# Designing a minibinder against an AraC/XylS-type helix-turn-helix protein

Target, an HTH AraC/XylS-type domain-containing protein from a Blastocatellia bacterium: MDRRVFHVKQKLSQYLGRSWSVEEMAEEVGMSASHFQHLFKEEIGITPKAYLQSLRLEKARELLADSNRFLLIKEIALQVGLLNASHFTSAFKAKFGVSPSKFRDQHAKIHQSNPQDGQK

Starting minibinder: SGDEEALEQARIRFALYMLELAKDFEEGGASEEEIREIIDEAIRDAEFYLRSKGVSPEKIEEFRRQKKEEMDRKPLEEFFEENRRRVDELLNQ

In silico complex, binder last:
Amino acid sequence: MDRRVFHVKQKLSQYLGRSWSVEEMAEEVGMSASHFQHLFKEEIGITPKAYLQSLRLEKARELLADSNRFLLIKEIALQVGLLNASHFTSAFKAKFGVSPSKFRDQHAKIHQSNPQDGQK
Amino acid sequence: SGDEEALEQARIRFALYMLELAKDFEEGGASEEEIREIIDEAIRDAEFYLRSKGVSPEKIEEFRRQKKEEMDRKPLEEFFEENRRRVDELLNQ
């Protein structure tokens, strides 16, 4: 993997919640936006913007599964930088097959098992 | 009471979220079915909020039932217009 692509991937992972333009991503590695987009897509298979959205959705899934946090859907969306409400819900459902609230409910039930037949 | 304060906050948060969703509906980026699913999502999130505040299950169910009825009984255009008027009234208090 190209060092410049790896560097940007790490920066995006570290700073998911901030605003990122493709120009800002390219500046992290001293490239024009046009050359950076081409290089990134060639190395990763998707655009930098699509990659960032995928990272944000994965982090949102982690936050929704964390039973030690009482974060609302809107708070999670804000924290990961997915500020458009309908786009967050639709994109999450498209990627993971269930809505964010249903995902949270499913994981809350798993982690809050009572001492019944299903508890392990 | 603490329950009534939490219920009022849930209504305000829901109303503000519906303003954002109305923009997406007006722009035509999502189908009516998708928009209704997102409203259902917002109702479930409000229930989660109310549970985290210790609101009685009876009051939470009443909140859910009321919001589902408001959404189900009218066209989305009317639902969003009524919500916008409600927010405008809150801002003028």

The target site includes F70 to K74, N84 to H87, T89, S90, K93, S99 to K102, R104 and D105, spread over helices and loops. All structures and binding effects described here are computed, not measured. Each mutant of the binder is built on, and compared with, the best design so far.

## The binder's first two helices

What do Y17F in helix 1 and Y49M in helix 2 do? They are predicted to be neutral. Neither the start nor this mutant has a reliable placement on the target, so there are no contacts to compare, and the start is kept.

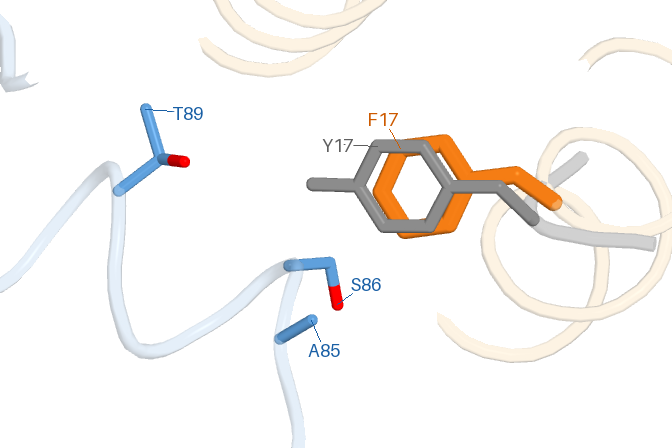
Y17F with target A85, S86 and T89; close-ups show the old side chain in gray, the new one in orange and target residues in blue. Dashes in these pictures mark polar contacts in a single prediction; a bond that most other predictions lack is treated as absent in the text.

How do R13A and D24F, both in helix 1, fare? This mutant is predicted to bind worse. It loses two charged side chains, but its placement is also uncertain, so contacts cannot explain the decline.

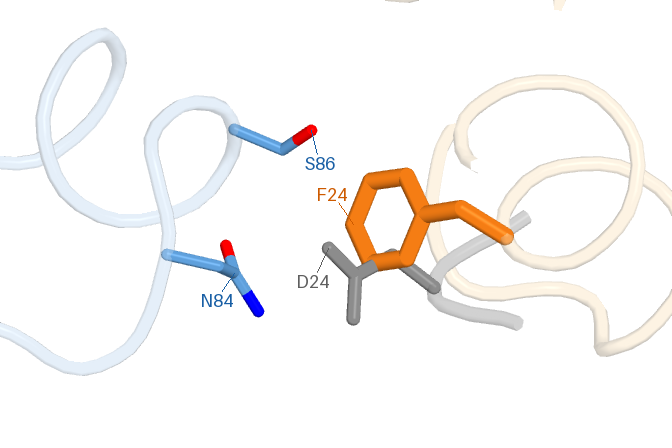
D24F with target N84 and S86.

## Helix 2 and the surface from target F70 to D105

What about E41D with S52Y? The pair is predicted to be beneficial and is carried forward. A credible complex now appears: binder D41 hydrogen-bonds to target S99 and S101, including the latter's backbone, while binder Y52 rests against target F70. A short carboxylate suits serine hydroxyls, and one ring suits another, but either mutation could be responsible.

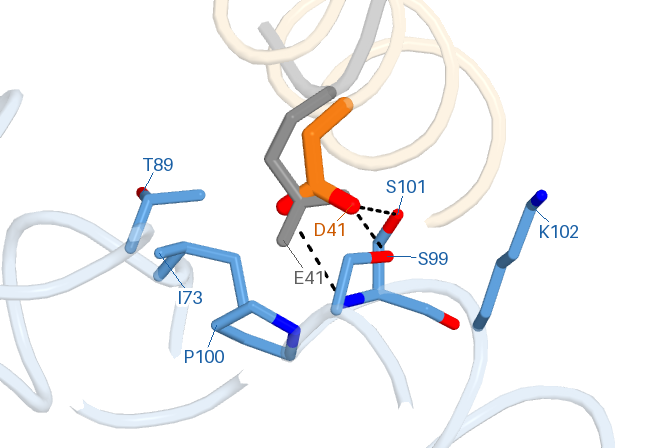
E41D with target T89, S99, P100 and S101.

What follows from R44K plus D45E? Both preserve charge, yet the mutant is expected to be a much weaker binder. Binder R44 had hydrogen-bonded to target S101. Binder D45 had lain against target L72 and I73, hydrogen-bonding to the I73 backbone and forming a salt bridge with target R104. The complex is now uncertain, suggesting that shape matters as well as charge.

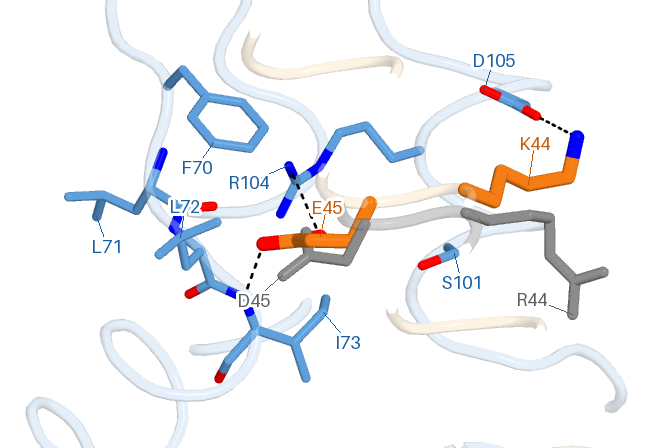
D45E and R44K with target L72, I73, S101 and R104.

And D45Q alone? It is predicted to be strongly deleterious, and again no dependable complex forms. Glutamine is longer and uncharged, so it cannot make the salt bridge with target R104 and probably fits poorly against the target I73 backbone.

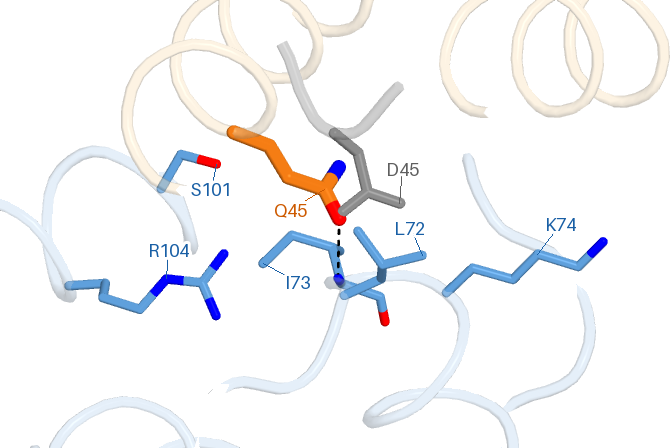
D45Q with target L72, I73 and R104.

How does F48Q compare? It is predicted to bind far better and joins the best design so far. The phenylalanine simply lay against target F70 and R104. Glutamine keeps those contacts, reaches target I110, and hydrogen-bonds to target R104, D105 and the S101 backbone. Binder R44 also gains a salt bridge with target D105. An amide both donates and accepts hydrogen bonds, which likely suits this polar patch.

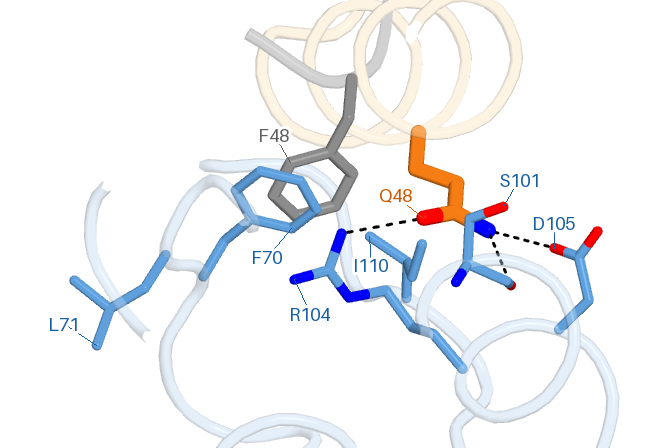
F48Q with target F70, S101, R104, D105 and I110.

## Contacts around target F70 and S86

What happens with D24N and Y52H? The mutant is predicted to bind worse. Binder N24 keeps the aspartate's hydrogen bond to target S86. Histidine 52 still meets target F70 but loses the tyrosine's contact with target I110 and its backbone hydrogen bond to target S113. The smaller ring may be the cause, though the mutations are not separated.

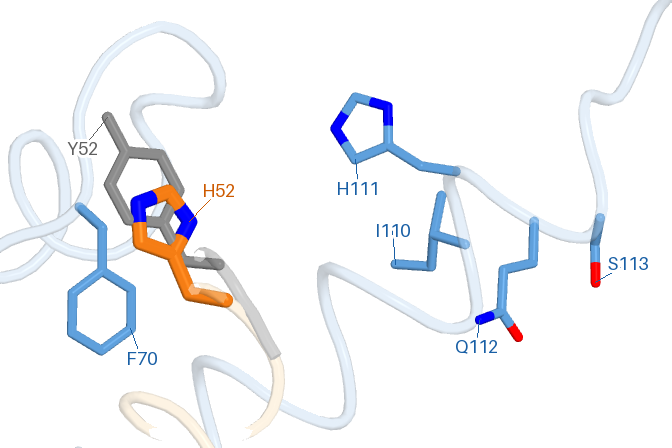
Y52H with target F70, I110 and S113.

What does Y52A do by itself? A large drop in binding is predicted. Alanine still touches target F70, but the contacts with target I110 and S113 vanish, as does the salt bridge from binder R44 to target D105. A large ring here probably helps seat the whole helix.

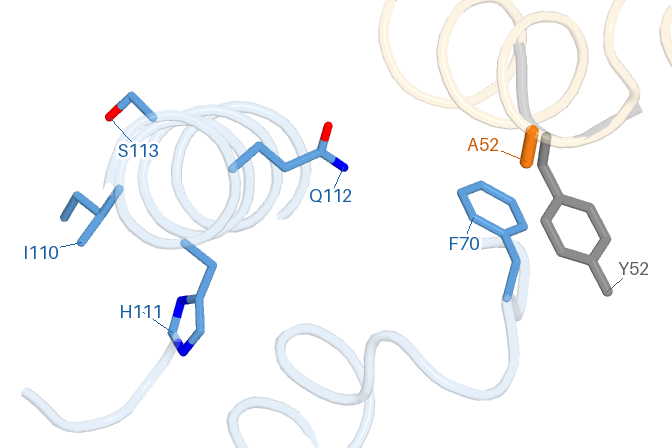
Y52A with target F70, I110 and S113.

How do Y17F and D24R fare together? A weaker binder is expected. Binder F17 keeps contact with target A85 and adds S86. Binder R24 goes beyond the aspartate's bond to target S86, also hydrogen-bonding to target S90 and touching H87. Meanwhile, binder Q48 and Y52 lose target I110. Gains on one helix may cost the other, but the contacts do not settle this.

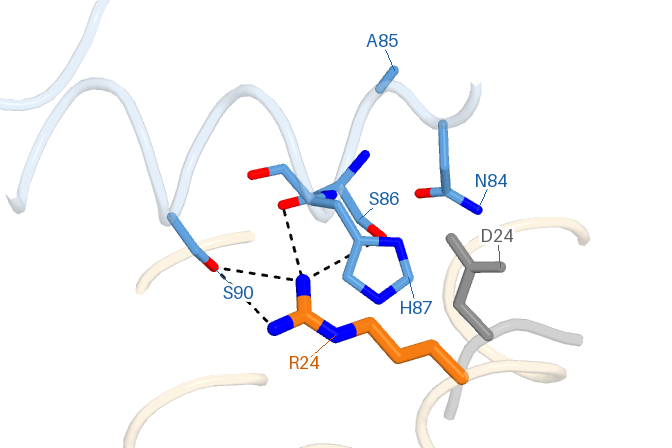
D24R with target S86, H87 and S90.

## Helix 2 along target S101 to D105

What is the effect of Q48L with K53T? The pair is predicted to be strongly deleterious. Leucine touches target F70, R104 and D105 but makes none of glutamine's hydrogen bonds, and the salt bridges from binder R13 to target E75 and binder R44 to target D105 disappear. Binder K53 only grazed target S113, and threonine has no lasting contact, so position 48 is the likelier cause.

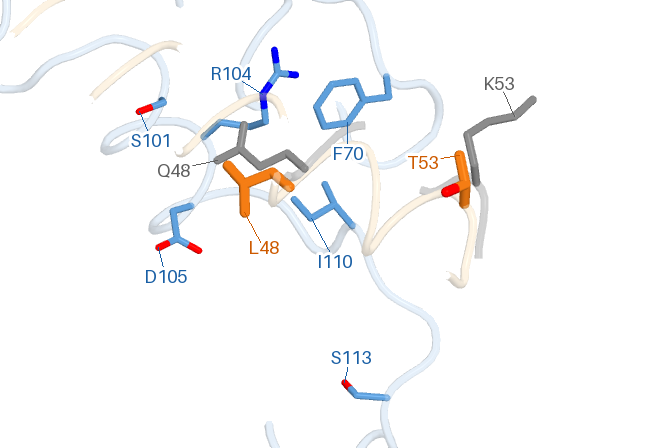
Q48L and K53T with target F70, R104, D105 and S113.

What about E27K in helix 1 with R44L? Predicted binding is about the same, so neither is kept. Binder position 27 has no persistent contact with either charge. Leucine 44 stays against target S101 and K102, giving up arginine's hydrogen bond to S101 and salt bridge with target D105. Removing a positive charge near target K102 may offset those losses.

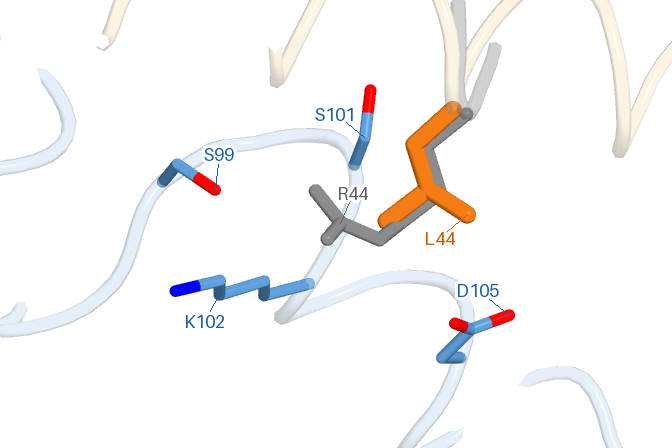
R44L with target S101, K102 and D105.

How does Q48L combine with Y52N? This mutant is predicted to bind far worse and has no reliable placement. It removes both the amide that bonded to target S101, R104 and D105 and the ring that met target F70 and I110. Both losses plausibly contribute.

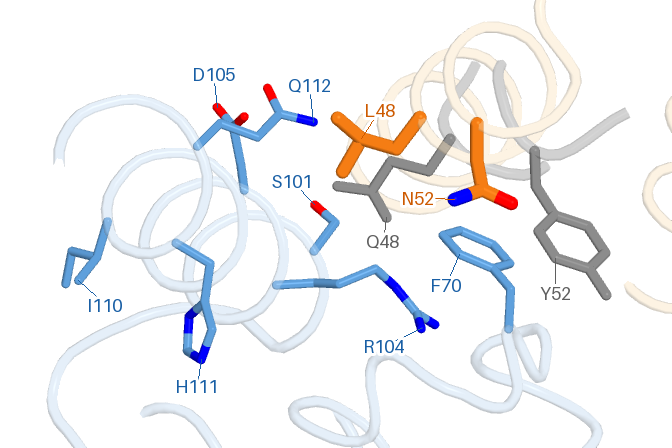
Q48L and Y52N with target F70, R104, D105 and I110.

And Y17F with Q48H? A much weaker binder is expected, again without a trustworthy complex. Binder Y17 had rested on target A85, while Q48 held a hydrogen-bond network. Histidine is polar, but its rigid ring may not reproduce glutamine's geometry. A contribution from Y17F cannot be excluded.

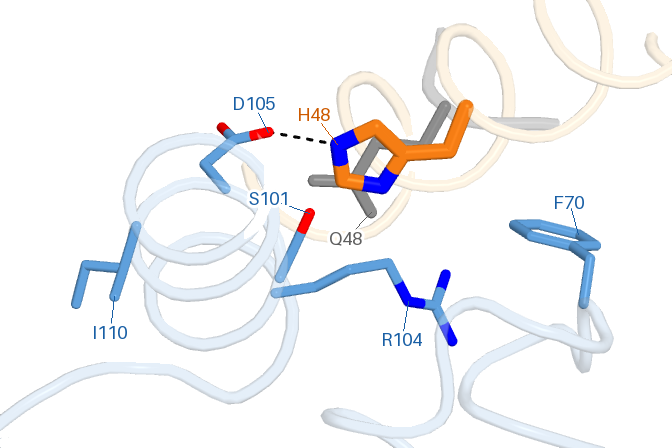
Q48H with target S101, R104 and D105.

## Helix 2 beside target L72

What does D45E do alone, with binder Q48 present? It is predicted to be deleterious. Glutamate keeps the contacts with target L72 and I73, including the backbone hydrogen bond, but loses the salt bridge to target R104. Binder R13 also loses target E75. The extra methylene probably misplaces the charge, consistent with both earlier longer replacements.

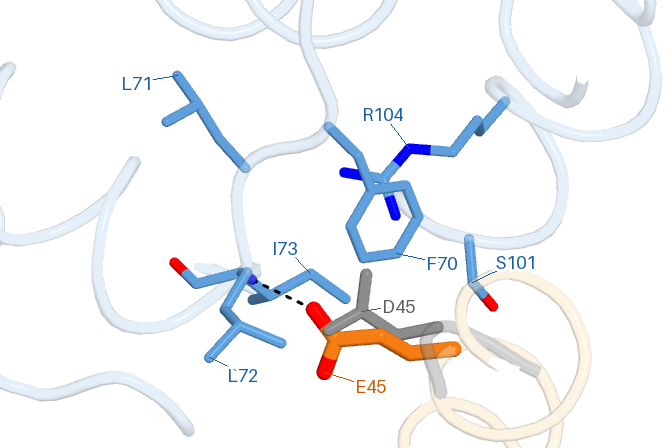
D45E with target L72, I73 and R104.

How do R44L and Y49F compare? Together they are predicted to be neutral and are not retained. Leucine 44 again replaces polar bonds with simple packing, here on target S101, K102 and D105. Binder F49 lies against target F70 and L72 just as tyrosine did, suggesting that the hydroxyl is dispensable.

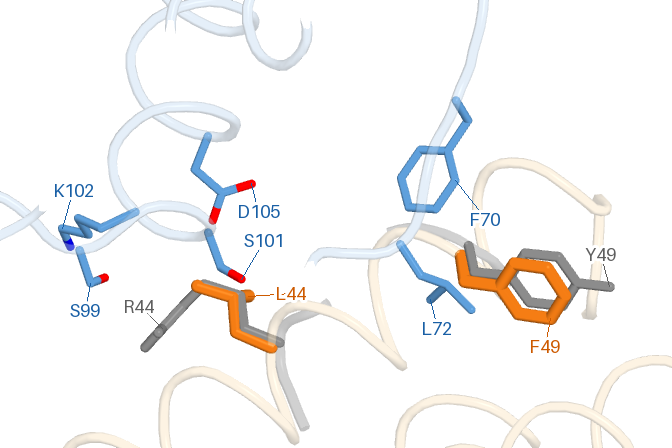
R44L and Y49F with target F70, L72, S101 and D105.

## Helix 1 and the following loop

What comes of R13N with the loop mutation A30F? This mutant is predicted to bind better, and both mutations are carried forward. Binder N13 still touches target L72 but lacks arginine's salt bridge to target E75. Binder A30 had no lasting contact, whereas F30 covers target S86, H87 and S90. That added surface may outweigh the lost bridge and the loss of target I110 by binder Q48 and Y52, although neither mutation is tested alone.

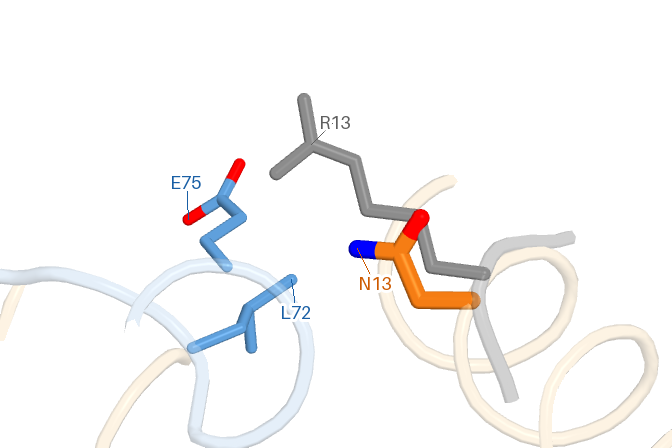
R13N with target L72 and E75.

What do E20V and D24N do? The result is expected to be a weaker binder. Valine loses binder E20's salt bridge to target K74. Asparagine keeps D24's hydrogen bond to target S86 but not the one to target N84, and binder F30 slips off target S86. Losing either acid could account for the decline.

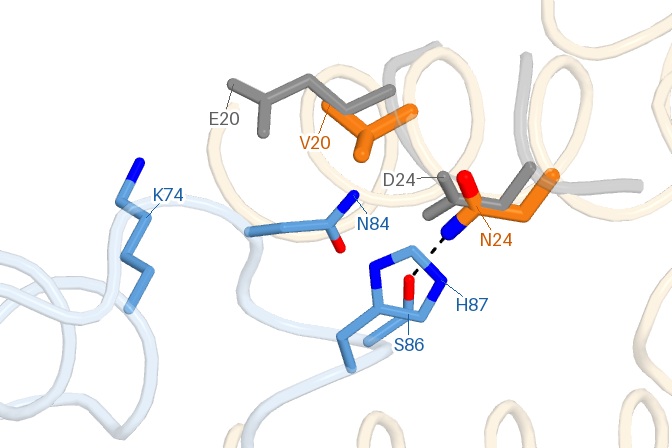
D24N and E20V with target K74, N84 and S86.

## What this target wants from a binder

The best design overall carries R13N, A30F, E41D, F48Q and S52Y. It has a confidently modelled interface and is predicted to bind far better than the start.

Its sequence: SGDEEALEQARINFALYMLELAKDFEEGGFSEEEIREIIDDAIRDAEQYLRYKGVSPEKIEEFRRQKKEEMDRKPLEEFFEENRRRVDELLNQ

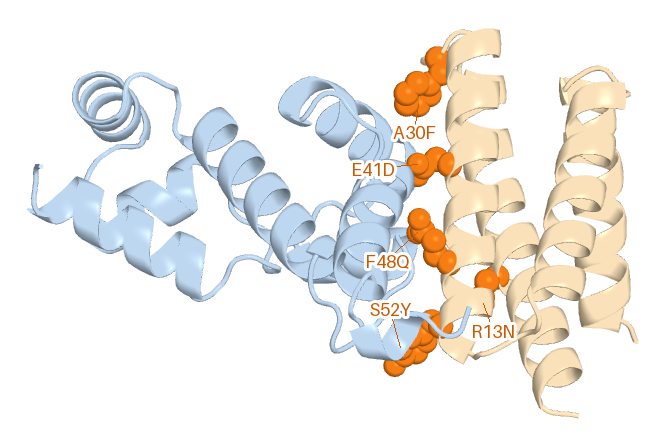
The final complex, with the target in pale blue, the binder in pale orange and side chains that differ from the start as orange spheres.

The predictions favor an interface carried by binder helix 2. Single mutations give the clearest support to a short acid at 45, between the target I73 backbone and R104; glutamine at 48, hydrogen-bonding to target S101 and R104; and a large aromatic ring at 52, against target F70.

Paired mutations lend less certain support to aspartate at binder 41 beside target S99 and S101, phenylalanine at 30 over target S86, H87 and S90, and acids at 20 and 24 facing target K74, N84 and S86. Binder 44 appears to tolerate arginine or leucine, and 49 tyrosine or phenylalanine.

The predictions argue against lengthening binder D45, placing phenylalanine, leucine or histidine at 48, or shrinking Y52. Preserving charge or adding local contacts does not by itself ensure better predicted binding.